How does an antibody grip a surface crowded with acidic side chains? The site on this copper(I)-binding protein from Sphingomonadales consists mostly of strands and loops, where carboxylates lie among glycines, a lysine and some aromatic and aliphatic groups. Covering polar groups strips away their water, and a binder has to repay that cost with well-placed partners.

Target sequence: MHKFLSVIFGGALLMALTACGQGDVLYVDEAVVNLSPVDGNPSSGYFDVHGGPEDVELVGVTSDDVVRLELHETVEENGVSVMQPVKSVPVPAGKTVSFEPGGKHLMIWGIGNGSISRGSLKMIFIFSNDDRIEFDAVVRKMGDPE

Starting antibody Fv: VH: QVQLQESGPGLVKPSETLSLTCTVSGFSITKYELHWVRQAPGKGLEWLGVIRIVLTTRYNTPFTSRLTISVDTSKNQFSLKLSSVTAADTAVYYCARAARGALDHWGQGTLVTVSS VL: EIVLTQSPDFQSVTPKEKVTITCRASQSVGSHLHWYQQKPDQSPKLLIKHASTLESGIPSRFSGSGSGTDFTLTINSLEAEDAATYYCQQSYDGLQTFGQGTKLEIK

Here is the predicted structure of the unmutated complex.
Amino acid sequence: MHKFLSVIFGGALLMALTACGQGDVLYVDEAVVNLSPVDGNPSSGYFDVHGGPEDVELVGVTSDDVVRLELHETVEENGVSVMQPVKSVPVPAGKTVSFEPGGKHLMIWGIGNGSISRGSLKMIFIFSNDDRIEFDAVVRKMGDPE
Amino acid sequence: QVQLQESGPGLVKPSETLSLTCTVSGFSITKYELHWVRQAPGKGLEWLGVIRIVLTTRYNTPFTSRLTISVDTSKNQFSLKLSSVTAADTAVYYCARAARGALDHWGQGTLVTVSS
Amino acid sequence: EIVLTQSPDFQSVTPKEKVTITCRASQSVGSHLHWYQQKPDQSPKLLIKHASTLESGIPSRFSGSGSGTDFTLTINSLEAEDAATYYCQQSYDGLQTFGQGTKLEIK
């Protein structure tokens, strides 16, 4: 049984508790949002999540500037690709799980005009161990350079 | 344009510390993974380690006790220190950046020779 | 540690032929596998990222395929300038690794 330490939230305390091991840290990077060219249709989101010292699941993604966000994946069944929502995505310790076209992705409805004109969307990634990770995704329109 | 350039002493004595700096231009080092890779004469590529945008590091297992990778954001530089070197550490050392795990830009490499 | 084993270690090939190089991972790496070309006395150059995506500026005769544990780099019509050593690399694990390399020479 692993003991629970009292965590004083100041951002840095989590890192101090991992000083005795080689340093996998749970984090998210490379987040992008591809705006739908069709009003009312969802936009797509992609990112990498990197496992920390223990297995976790990504259980949700939120943003203050969207109407709705869903986790989705494309699976193959009898040779046919089927897109379906998922409730969580496993993130094994020390491993990279990518959201990418043809695989796992976010479906994002109702992105606010402020985020669109700024070109970034603040997202909060929520994990099964109650970690929450904030990352500003790059917002791209069709035809934008990478 | 994106450029990476390794610099540091080309000759290091055994048991001393190898110290290299990578100077980058054309991108912010806080937005990409920054890697060190080496290649001994006539051998393949050996991944040494990475420093990530969240200032975390990961080192290849044989180097965990000897290797330090650090960043100086004010100079747009990151560095490698490898302590207690031997002749086996003679290699060309490369710095590189990664996007989504792919090493898309590499320095030109610097040969470091460990010799008395 | 995830070991990447390339095959063959060495191949002497005729121009205009199709060449395949394989990379096998000791455990699944999904699509987190990348291919590099290194010519003598040069830095490595990214060819293929994420198993199958051609890097900008790389000739279309290069292609990659595979997922999970088995990956292939293909050169559809070998040119003399393609004589080089080729490496695969995985970024699935935080402890990243390269394959041992495959050297191609022109007959």
């Amino acid at each position: 049984m692993h003991k629970f330490l009292s965590v004083i939230f100041g951002g840095a305390l989590l890192m101090a508790l991992t000083a005795c091991g080689q340093g996998d840290v749970l984090y998210v990077d490379e987040a992008v949002v591809n705006l739908s060219p069709v009003d009312g249709n969802p936009s797509s989101g992609y990112f990498d999540v990197h496992g920390g010292p223990e297995d976790v699941e990504l259980v949700g993604v939120t943003s203050d500037d969207v109407v709705r966000l869903e986790l989705h994946e494309t699976v193959e069944e009898n040779g046919v690709s089927v897109m379906q929502p998922v409730k969580s995505v496993p993130v094994p310790a020390g491993k990279t799980v990518s959201f990418e076209p043809g695989g796992k992705h976010l479906m994002i409805w109702g992105i606010g005009n402020g985020s669109i004109s700024r070109g970034s969307l603040k997202m909060i990634f929520i994990f099964s161990n109650d970690d929450r990770i904030e990352f500003d995704a790059v917002v791209r329109k069709m035809g934008d350079p990478e | 344009q994106v450029q990476l350039q390794e610099s540091g002493p080309g000759l290091v004595k055994p048991s001393e510390t190898l110290s290299l700096t990578c100077t980058v231009s054309g991108f912010s080092i806080t937005k990409y993974e920054l890697h060190w890779v080496r290649q001994a004469p006539g051998k393949g590529l050996e991944w040494l380690g990475v420093i990530r945008i969240v200032l975390t590091t990961r080192y290849n297992t044989p180097f965990t006790s000897r290797l330090t990778i650090s960043v100086d954001t004010s100079k747009n530089q990151f560095s490698l220190k490898l302590s207690s070197v031997t002749a086996a550490d003679t290699a060309v050392y490369y710095c590189a950046r990664a996007a989504r795990g792919a090493l898309d830009h590499w320095g030109q490499g610097t040969l470091v020779t460990v010799s008395s | 540690e995830i070991v990447l084993t390339q095959s063959p270690d060495f191949q002497s090939v005729t121009p205009k032929e199709k060449v395949t190089i394989t990379c096998r991972a000791s455990q699944s790496v999904g699509s987190h596998l990348h291919w590099y070309q290194q010519k003598p006395d040069q830095s490595p150059k990214l060819l293929i990222k994420h198993a199958s995506t051609l890097e900008s500026g790389i000739p279309s005769r290069f292609s990659g395929s595979g997922s999970g544990t088995d990956f292939t780099l293909t050169i559809n019509s070998l040119e003399a300038e393609d004589a080089a050593t080729y490496y695969c690399q995985q970024s699935y694990d935080g402890l990243q690794t390269f394959g041992q390399g495959t050297k191609l020479e022109i007959k």

Residues are numbered sequentially along each chain, not by an antibody scheme. Every structure and outcome here is a computed prediction, not a laboratory measurement. Each variant is built on and compared with the incumbent, the best design so far.

Q: Light-chain p.Ser31Phe replaces a CDR-L1 serine that hydrogen-bonds to target Glu100. Does this variant hold on to the target more tightly?

A: Seemingly yes, by prediction, and it becomes the incumbent. Phe31 rests against target Glu100 and the pose shifts. Heavy-chain Leu55 gains a backbone hydrogen bond with target Val25, while heavy-chain Thr56 loses its contact with that valine. The benefit may come from the ring's broader surface, the repositioning, or both.

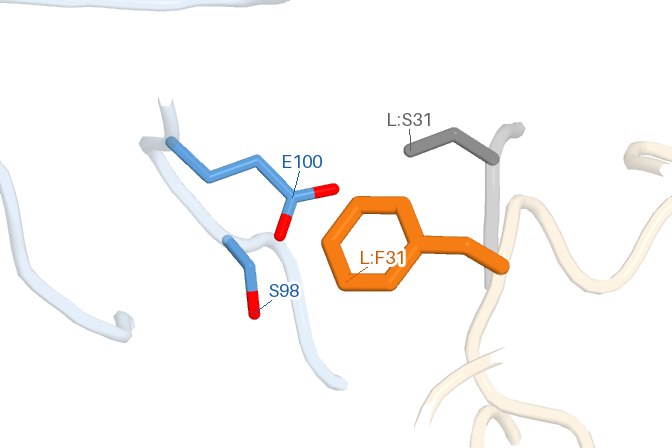
Light-chain p.Ser31Phe beside target Ser98 and Glu100, with the old side chain gray, the new one orange and target residues blue. Throughout, dashed lines are the polar contacts of just the one model drawn; the text counts only contacts that most of the models share.

Q: Light-chain Tyr92, in CDR-L3, lies against target Lys95 and Thr96 and pairs its backbone with that of Thr96. Does p.Tyr92Arg weaken or strengthen binding?

A: It greatly weakens predicted binding. The variant cannot be placed reliably, so its contacts are unknown. Losing the aromatic ring is a plausible cause, and a positive charge beside target Lys95 may add to the cost.

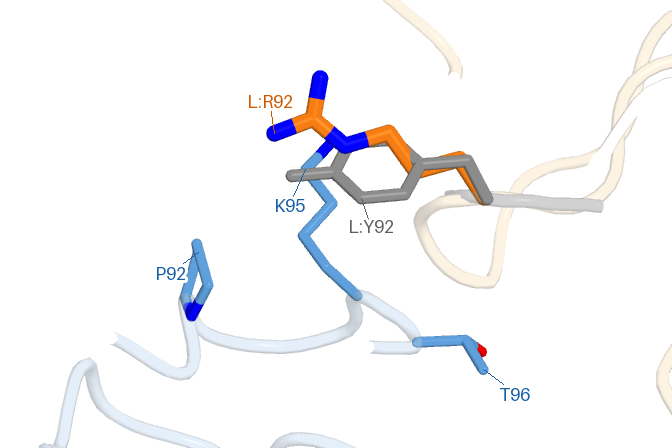
Light-chain p.Tyr92Arg, laid onto the incumbent's pose, with target Pro92, Lys95 and Thr96.

Q: Light-chain p.Tyr92Glu puts an acid in place of the same ring next to target Lys95 and Thr96. Is this variant an improvement over the incumbent?

A: No, it is predicted to be a long step backward, and no dependable binding geometry emerges. A charge complementary to the target lysine apparently cannot stand in for the tyrosine's packing.

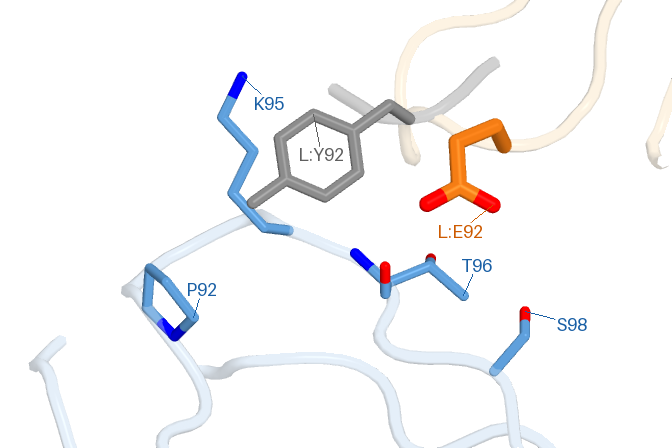
Light-chain p.Tyr92Glu with target Pro92, Lys95, Thr96 and Ser98.

Q: What happens to binding with light-chain p.Tyr92Ser, which keeps a hydroxyl but removes the ring that covers target Lys95 and Thr96?

A: Modelled binding gets much weaker, and the placement is again uncertain. With positive, negative and small neutral replacements all faring badly, the shared loss of the ring is the likeliest explanation. Light-chain Tyr92 stays.

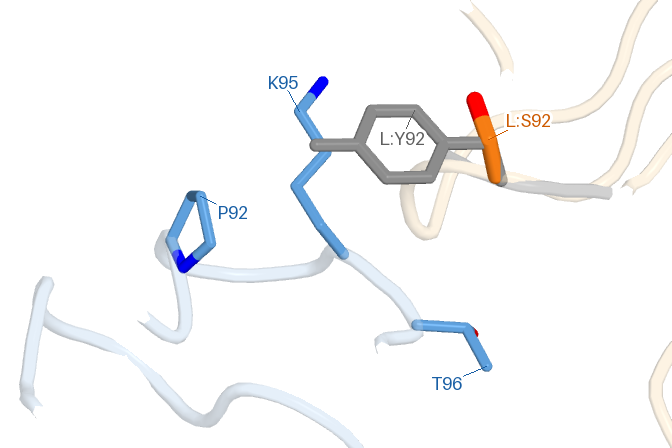
Light-chain p.Tyr92Ser, laid onto the incumbent's pose, with target Pro92, Lys95 and Thr96.

Q: Light-chain p.Phe31Ser removes the ring resting on target Glu100, while light-chain p.Gly94Ser alters a CDR-L3 glycine whose backbone bonds to that of target Gly94. Would the pair be a step backward?

A: No, it is a predicted step forward, and both substitutions enter the incumbent. Ser31 again hydrogen-bonds to target Glu100. Ser94 keeps the backbone bond, nestles against target Gly94 and adds a hydrogen bond to target Asp24. As the pose shifts, heavy-chain Arg52 meets target Tyr27, while heavy-chain Leu55 and Arg58 let go of target Val25 and Gln22, respectively.

This variant differs from the start only at light-chain 94, so that serine earns the credit for the gain over the start, probably by linking two target loops. The effect of the reversion alongside it is not isolated.

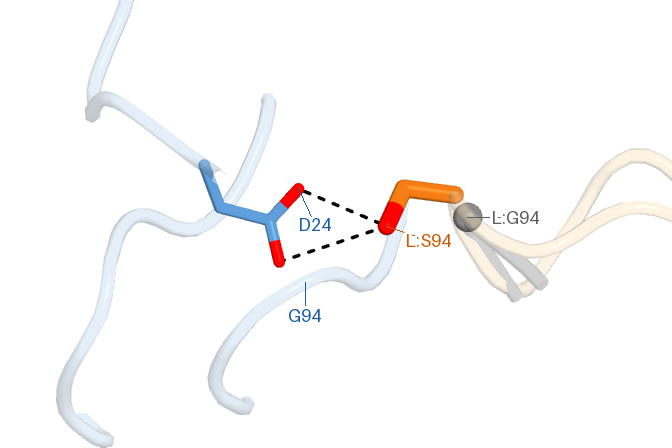
Light-chain p.Gly94Ser with target Asp24 and Gly94.

Q: Heavy-chain Thr56, in CDR-H2, hydrogen-bonds to the backbone of target Gly23. Heavy-chain Arg100, in CDR-H3, leans on target Glu30 and forms salt bridges with target Asp48 and Glu100. Does a variant with p.Thr56Trp and p.Arg100Lys hold on more tightly?

A: Seemingly not; its computed grip loosens. Trp56 covers target Val25 and Tyr27 and hydrogen-bonds to the latter. Lys100 still touches target Glu30 but makes no salt bridge. Packing is also lost between heavy-chain Arg52 and target Tyr27, and between light-chain Ser94 and target Gly94. Lysine may lack the reach and shape of arginine's guanidinium group, though neither substitution can be blamed alone.

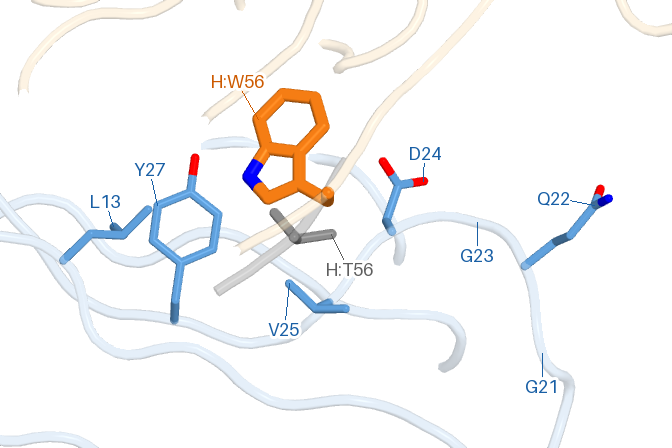
Heavy-chain p.Thr56Trp with target residues including Gly23, Val25 and Tyr27.

Q: Light-chain Ser94 hydrogen-bonds to target Asp24 and holds target Gly94 through packing and a backbone bond. Does p.Ser94Asn weaken or strengthen binding?

A: It weakens binding in the model. Asn94 makes the same contacts, but the pose moves and heavy-chain Arg100 loses its salt bridge to target Glu100. The local contacts do not explain the result, although the larger amide may fit less comfortably.

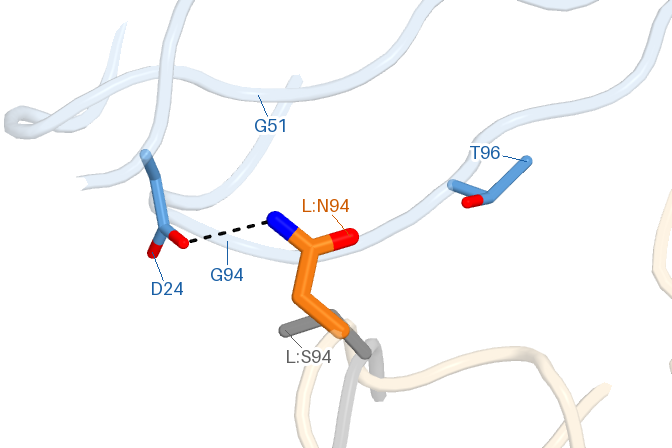
Light-chain p.Ser94Asn with target Asp24, Gly51, Gly94 and Thr96.

Q: Heavy-chain p.Thr56Tyr replaces the threonine bonded to the backbone of target Gly23. Does this variant improve on the incumbent?

A: No, it is predicted to be on par and is not kept. Tyr56 lies across target Val25 and Tyr27. In the shifted pose, heavy-chain Arg52 leaves target Tyr27, heavy-chain Arg100 no longer bridges to target Glu100, and light-chain Ser94 loses its packing against target Gly94. Gains and losses may simply cancel.

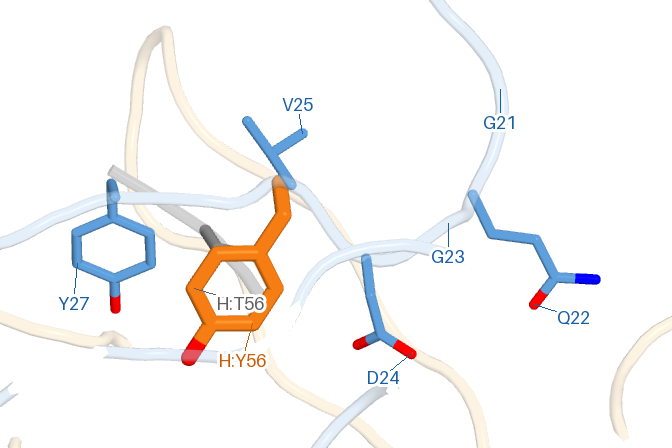
Heavy-chain p.Thr56Tyr with target residues including Gly23, Val25 and Tyr27.

Q: Heavy-chain Arg52, in CDR-H2, touches target Tyr27 and Asp29 and forms a salt bridge with the aspartate. What happens to binding if we go with p.Arg52Asn?

A: Predicted binding improves, and this variant becomes the incumbent. Asn52 keeps only the contact with target Tyr27. The pose adjusts so that heavy-chain Glu33 hydrogen-bonds to that tyrosine and heavy-chain Ile53 presses against it.

There are apparent costs: heavy-chain Glu33 nears the like charge of target Asp29, heavy-chain Arg100 loses its bridge to target Glu100, and light-chain Ser94 stops packing against target Gly94. The shorter side chain probably lets its neighbors close around the target tyrosine, which seems to outweigh those losses.

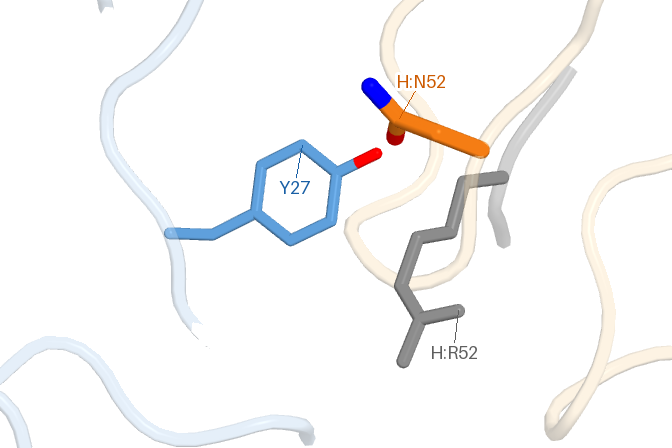
Heavy-chain p.Arg52Asn with target Tyr27, the earlier binder laid onto the new pose.

Q: Heavy-chain Arg58, in CDR-H2, forms a salt bridge with target Asp24. Would p.Arg58Ile be a step backward?

A: No, the prediction is more like standing still, and the arginine stays. Ile58 sits against target Gly23 and Asp24. Close packing may compensate for the ion pair, whose net value is often modest once the loss of water is paid for.

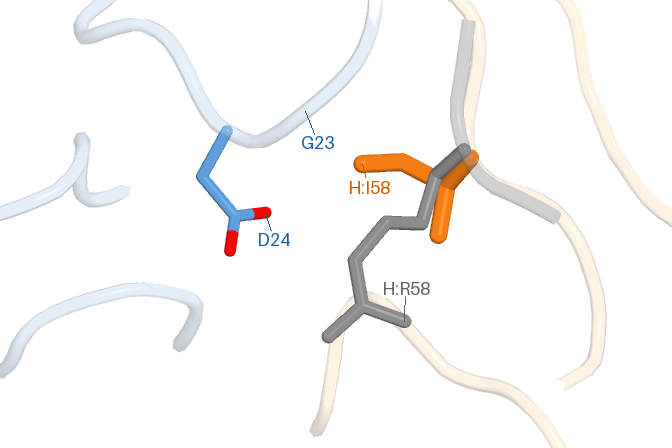
Heavy-chain p.Arg58Ile with target Gly23 and Asp24.

Q: Heavy-chain Ile51, in CDR-H2, only grazes target Ala19. Does the p.Ile51Gln variant grip the target more tightly?

A: Seemingly not; its modelled grip stays similar, and the incumbent stands. Gln51 finds no consistent partner on the target. With a shift in pose, heavy-chain Arg100 gains a hydrogen bond to the backbone of target Phe99, and heavy-chain Thr57 loses its backbone bond to target Gly23. The side chain at heavy-chain 51 appears peripheral to the interface.

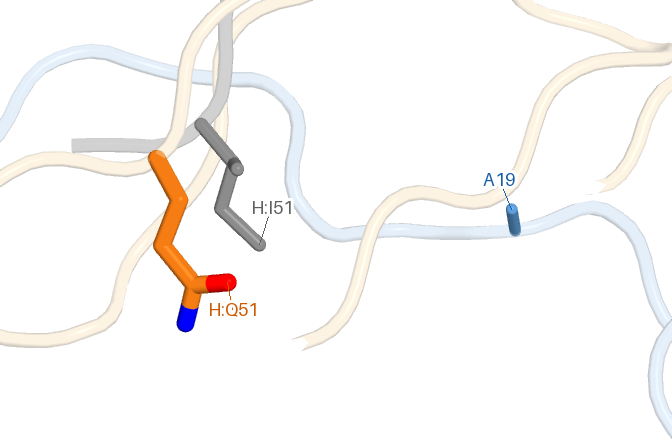
Heavy-chain p.Ile51Gln with target Ala19.

Q: Light-chain Ser94 now hydrogen-bonds to target Asp24 and, backbone to backbone, to target Gly94. Does p.Ser94Pro weaken or strengthen binding?

A: It weakens predicted binding sharply. Pro94 touches target Gly94 but makes neither bond. Proline has no hydroxyl or backbone NH and restricts the loop's shape, which probably explains the drop. The pose shifts, costing heavy-chain Thr57 its bond to target Gly23 and light-chain Asp93 its packing against target Lys95. New contacts from heavy-chain Arg100 to target Asp48 and Phe99, and from light-chain His32 to target Ser98, do not make up the difference.

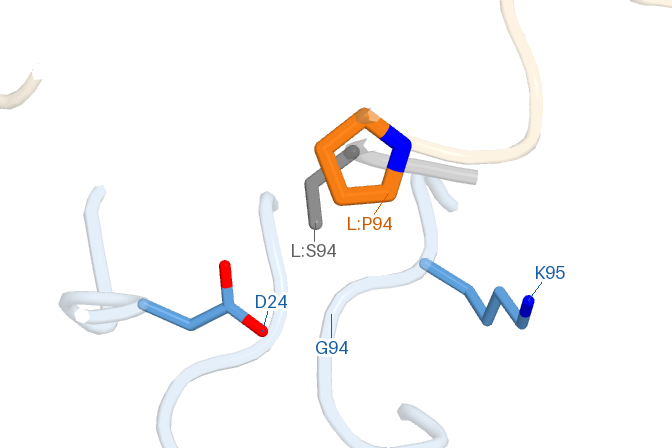
Light-chain p.Ser94Pro with target Asp24, Gly94 and Lys95.

Q: Heavy-chain Ile53, in CDR-H2, rests on target Tyr27 and Asp29, while heavy-chain Arg100 touches target Glu30 and pairs with target Asp48. Is a variant combining p.Ile53Trp and p.Arg100Tyr an improvement over the incumbent?

A: No, it is a large step backward by computation, with no trustworthy pose to inspect. Tryptophan may crowd the target strand, and tyrosine cannot form a salt bridge, but their separate effects are unknown.

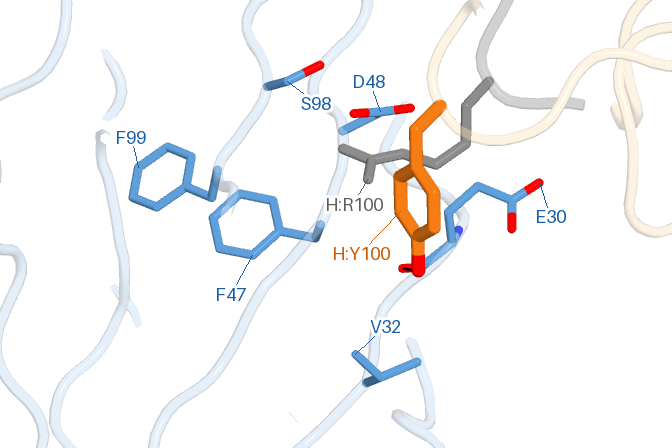
Heavy-chain p.Arg100Tyr with target residues including Glu30, Phe47 and Asp48.

Q: Heavy-chain p.Arg100Ile removes the arginine at target Glu30 and Asp48, and light-chain p.Tyr92Asp removes the ring at target Lys95 and Thr96. What happens to binding with both?

A: It is expected to get far weaker. Ile100 touches target Glu30 and bonds to it through its own backbone, but the bridge to target Asp48 is gone. Asp92 keeps the backbone bond to target Thr96 and trades the ring's packing for a salt bridge with target Lys95, which light-chain Asp93 loses.

In the altered pose, light-chain His32 and Ser91 gain hydrogen bonds to target Ser98 and Thr96, respectively, while heavy-chain Thr57 releases target Gly23. Earlier variants suggest that losing the tyrosine could suffice, so the arginine's share remains uncertain.

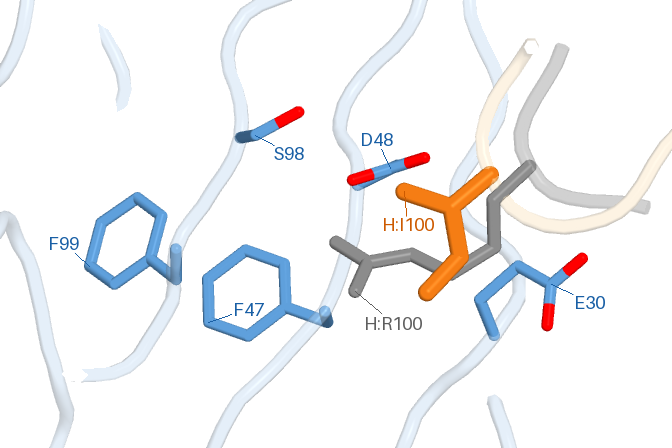
Heavy-chain p.Arg100Ile with target residues including Glu30, Asp48 and Phe99.

Q: Heavy-chain p.Ile53Val trims the side chain lying on target Tyr27 and Asp29. Would that set the binder back?

A: No, predicted binding stands about still, and the isoleucine is retained. Val53 touches the same residues, and a shift in pose restores the bridge between heavy-chain Arg100 and target Glu100. A slightly smaller branched side chain seems sufficient here.

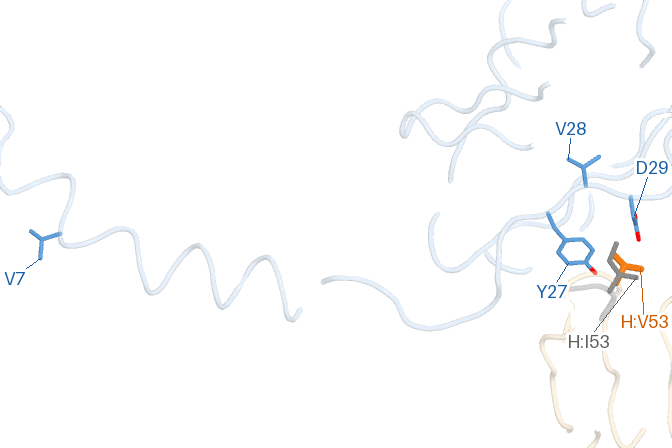
Heavy-chain p.Ile53Val with target Val7, Tyr27, Val28 and Asp29.

Q: Heavy-chain Asn52 sits against target Tyr27. Does the p.Asn52Leu variant hold on more tightly?

A: Seemingly not; its predicted grip loosens. Leu52 still meets the tyrosine, and heavy-chain Arg58 adds packing against target Asp24, so the contacts offer no clear reason. A compact polar amide may suit these surroundings better than a hydrocarbon of similar shape.

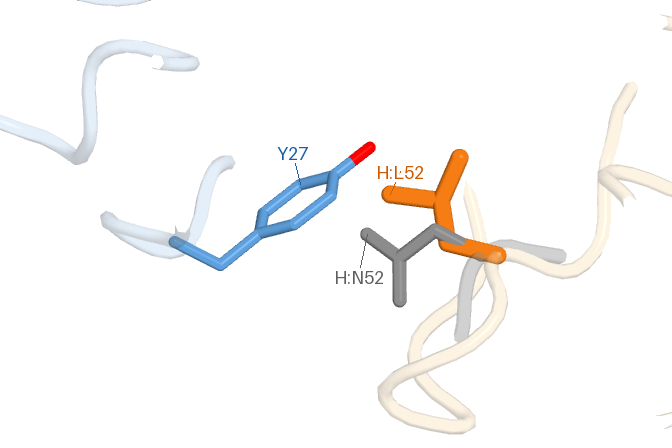
Heavy-chain p.Asn52Leu with target Tyr27.

Q: Heavy-chain p.Asn52Gly removes that same side chain from beside target Tyr27. Does it weaken or strengthen binding?

A: It weakens computed binding. Gly52 has no lasting contact with the target, although heavy-chain Arg100 regains its bridge to target Glu100. Lost packing and a more flexible loop are plausible causes, suggesting that small size alone does not explain the advantage of asparagine.

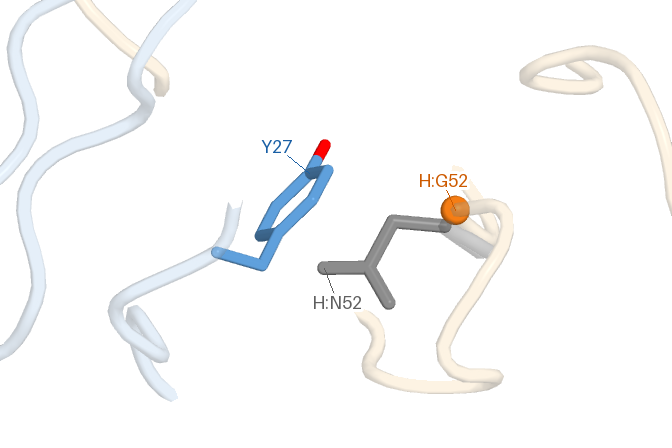
Heavy-chain p.Asn52Gly with target Tyr27.

The best design overall differs from the start by heavy-chain p.Arg52Asn and light-chain p.Gly94Ser. It ranks far above the start in predicted binding, and its interface is modelled with confidence.

Its sequence: VH: QVQLQESGPGLVKPSETLSLTCTVSGFSITKYELHWVRQAPGKGLEWLGVINIVLTTRYNTPFTSRLTISVDTSKNQFSLKLSSVTAADTAVYYCARAARGALDHWGQGTLVTVSS VL: EIVLTQSPDFQSVTPKEKVTITCRASQSVGSHLHWYQQKPDQSPKLLIKHASTLESGIPSRFSGSGSGTDFTLTINSLEAEDAATYYCQQSYDSLQTFGQGTKLEIK

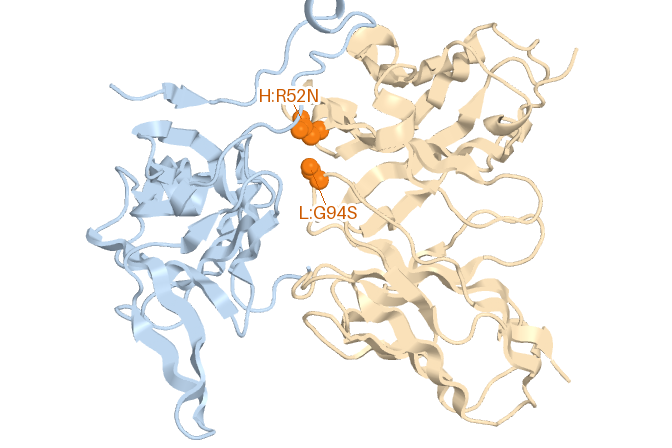
The whole final complex, with the target pale blue, the binder pale orange and the side chains that differ from the start as orange spheres.

The predictions favor a binder whose CDR-L3 pairs with the target backbone at Gly94 and Thr96. Light-chain 92 does best as tyrosine, with its ring against target Lys95 and Thr96. Light-chain 94 does best as serine, a small donor that reaches target Asp24 while keeping the backbone bond.

Around target Tyr27, the predictions favor a compact polar asparagine at heavy-chain 52 and a branched isoleucine or valine at heavy-chain 53. Arginine at heavy-chain 100, facing target Glu30 and Asp48, looks worth keeping, although it is only ever replaced alongside another substitution. Heavy-chain 51, 56 and 58 each tolerate the single substitution tried, without gain.

The changes to avoid, by prediction, are charged or small residues at light-chain 92, proline or asparagine at light-chain 94, and arginine, leucine or glycine at heavy-chain 52. Acidic as this site is, close fit and well-placed hydrogen bonds appear to be a better guide than adding salt bridges.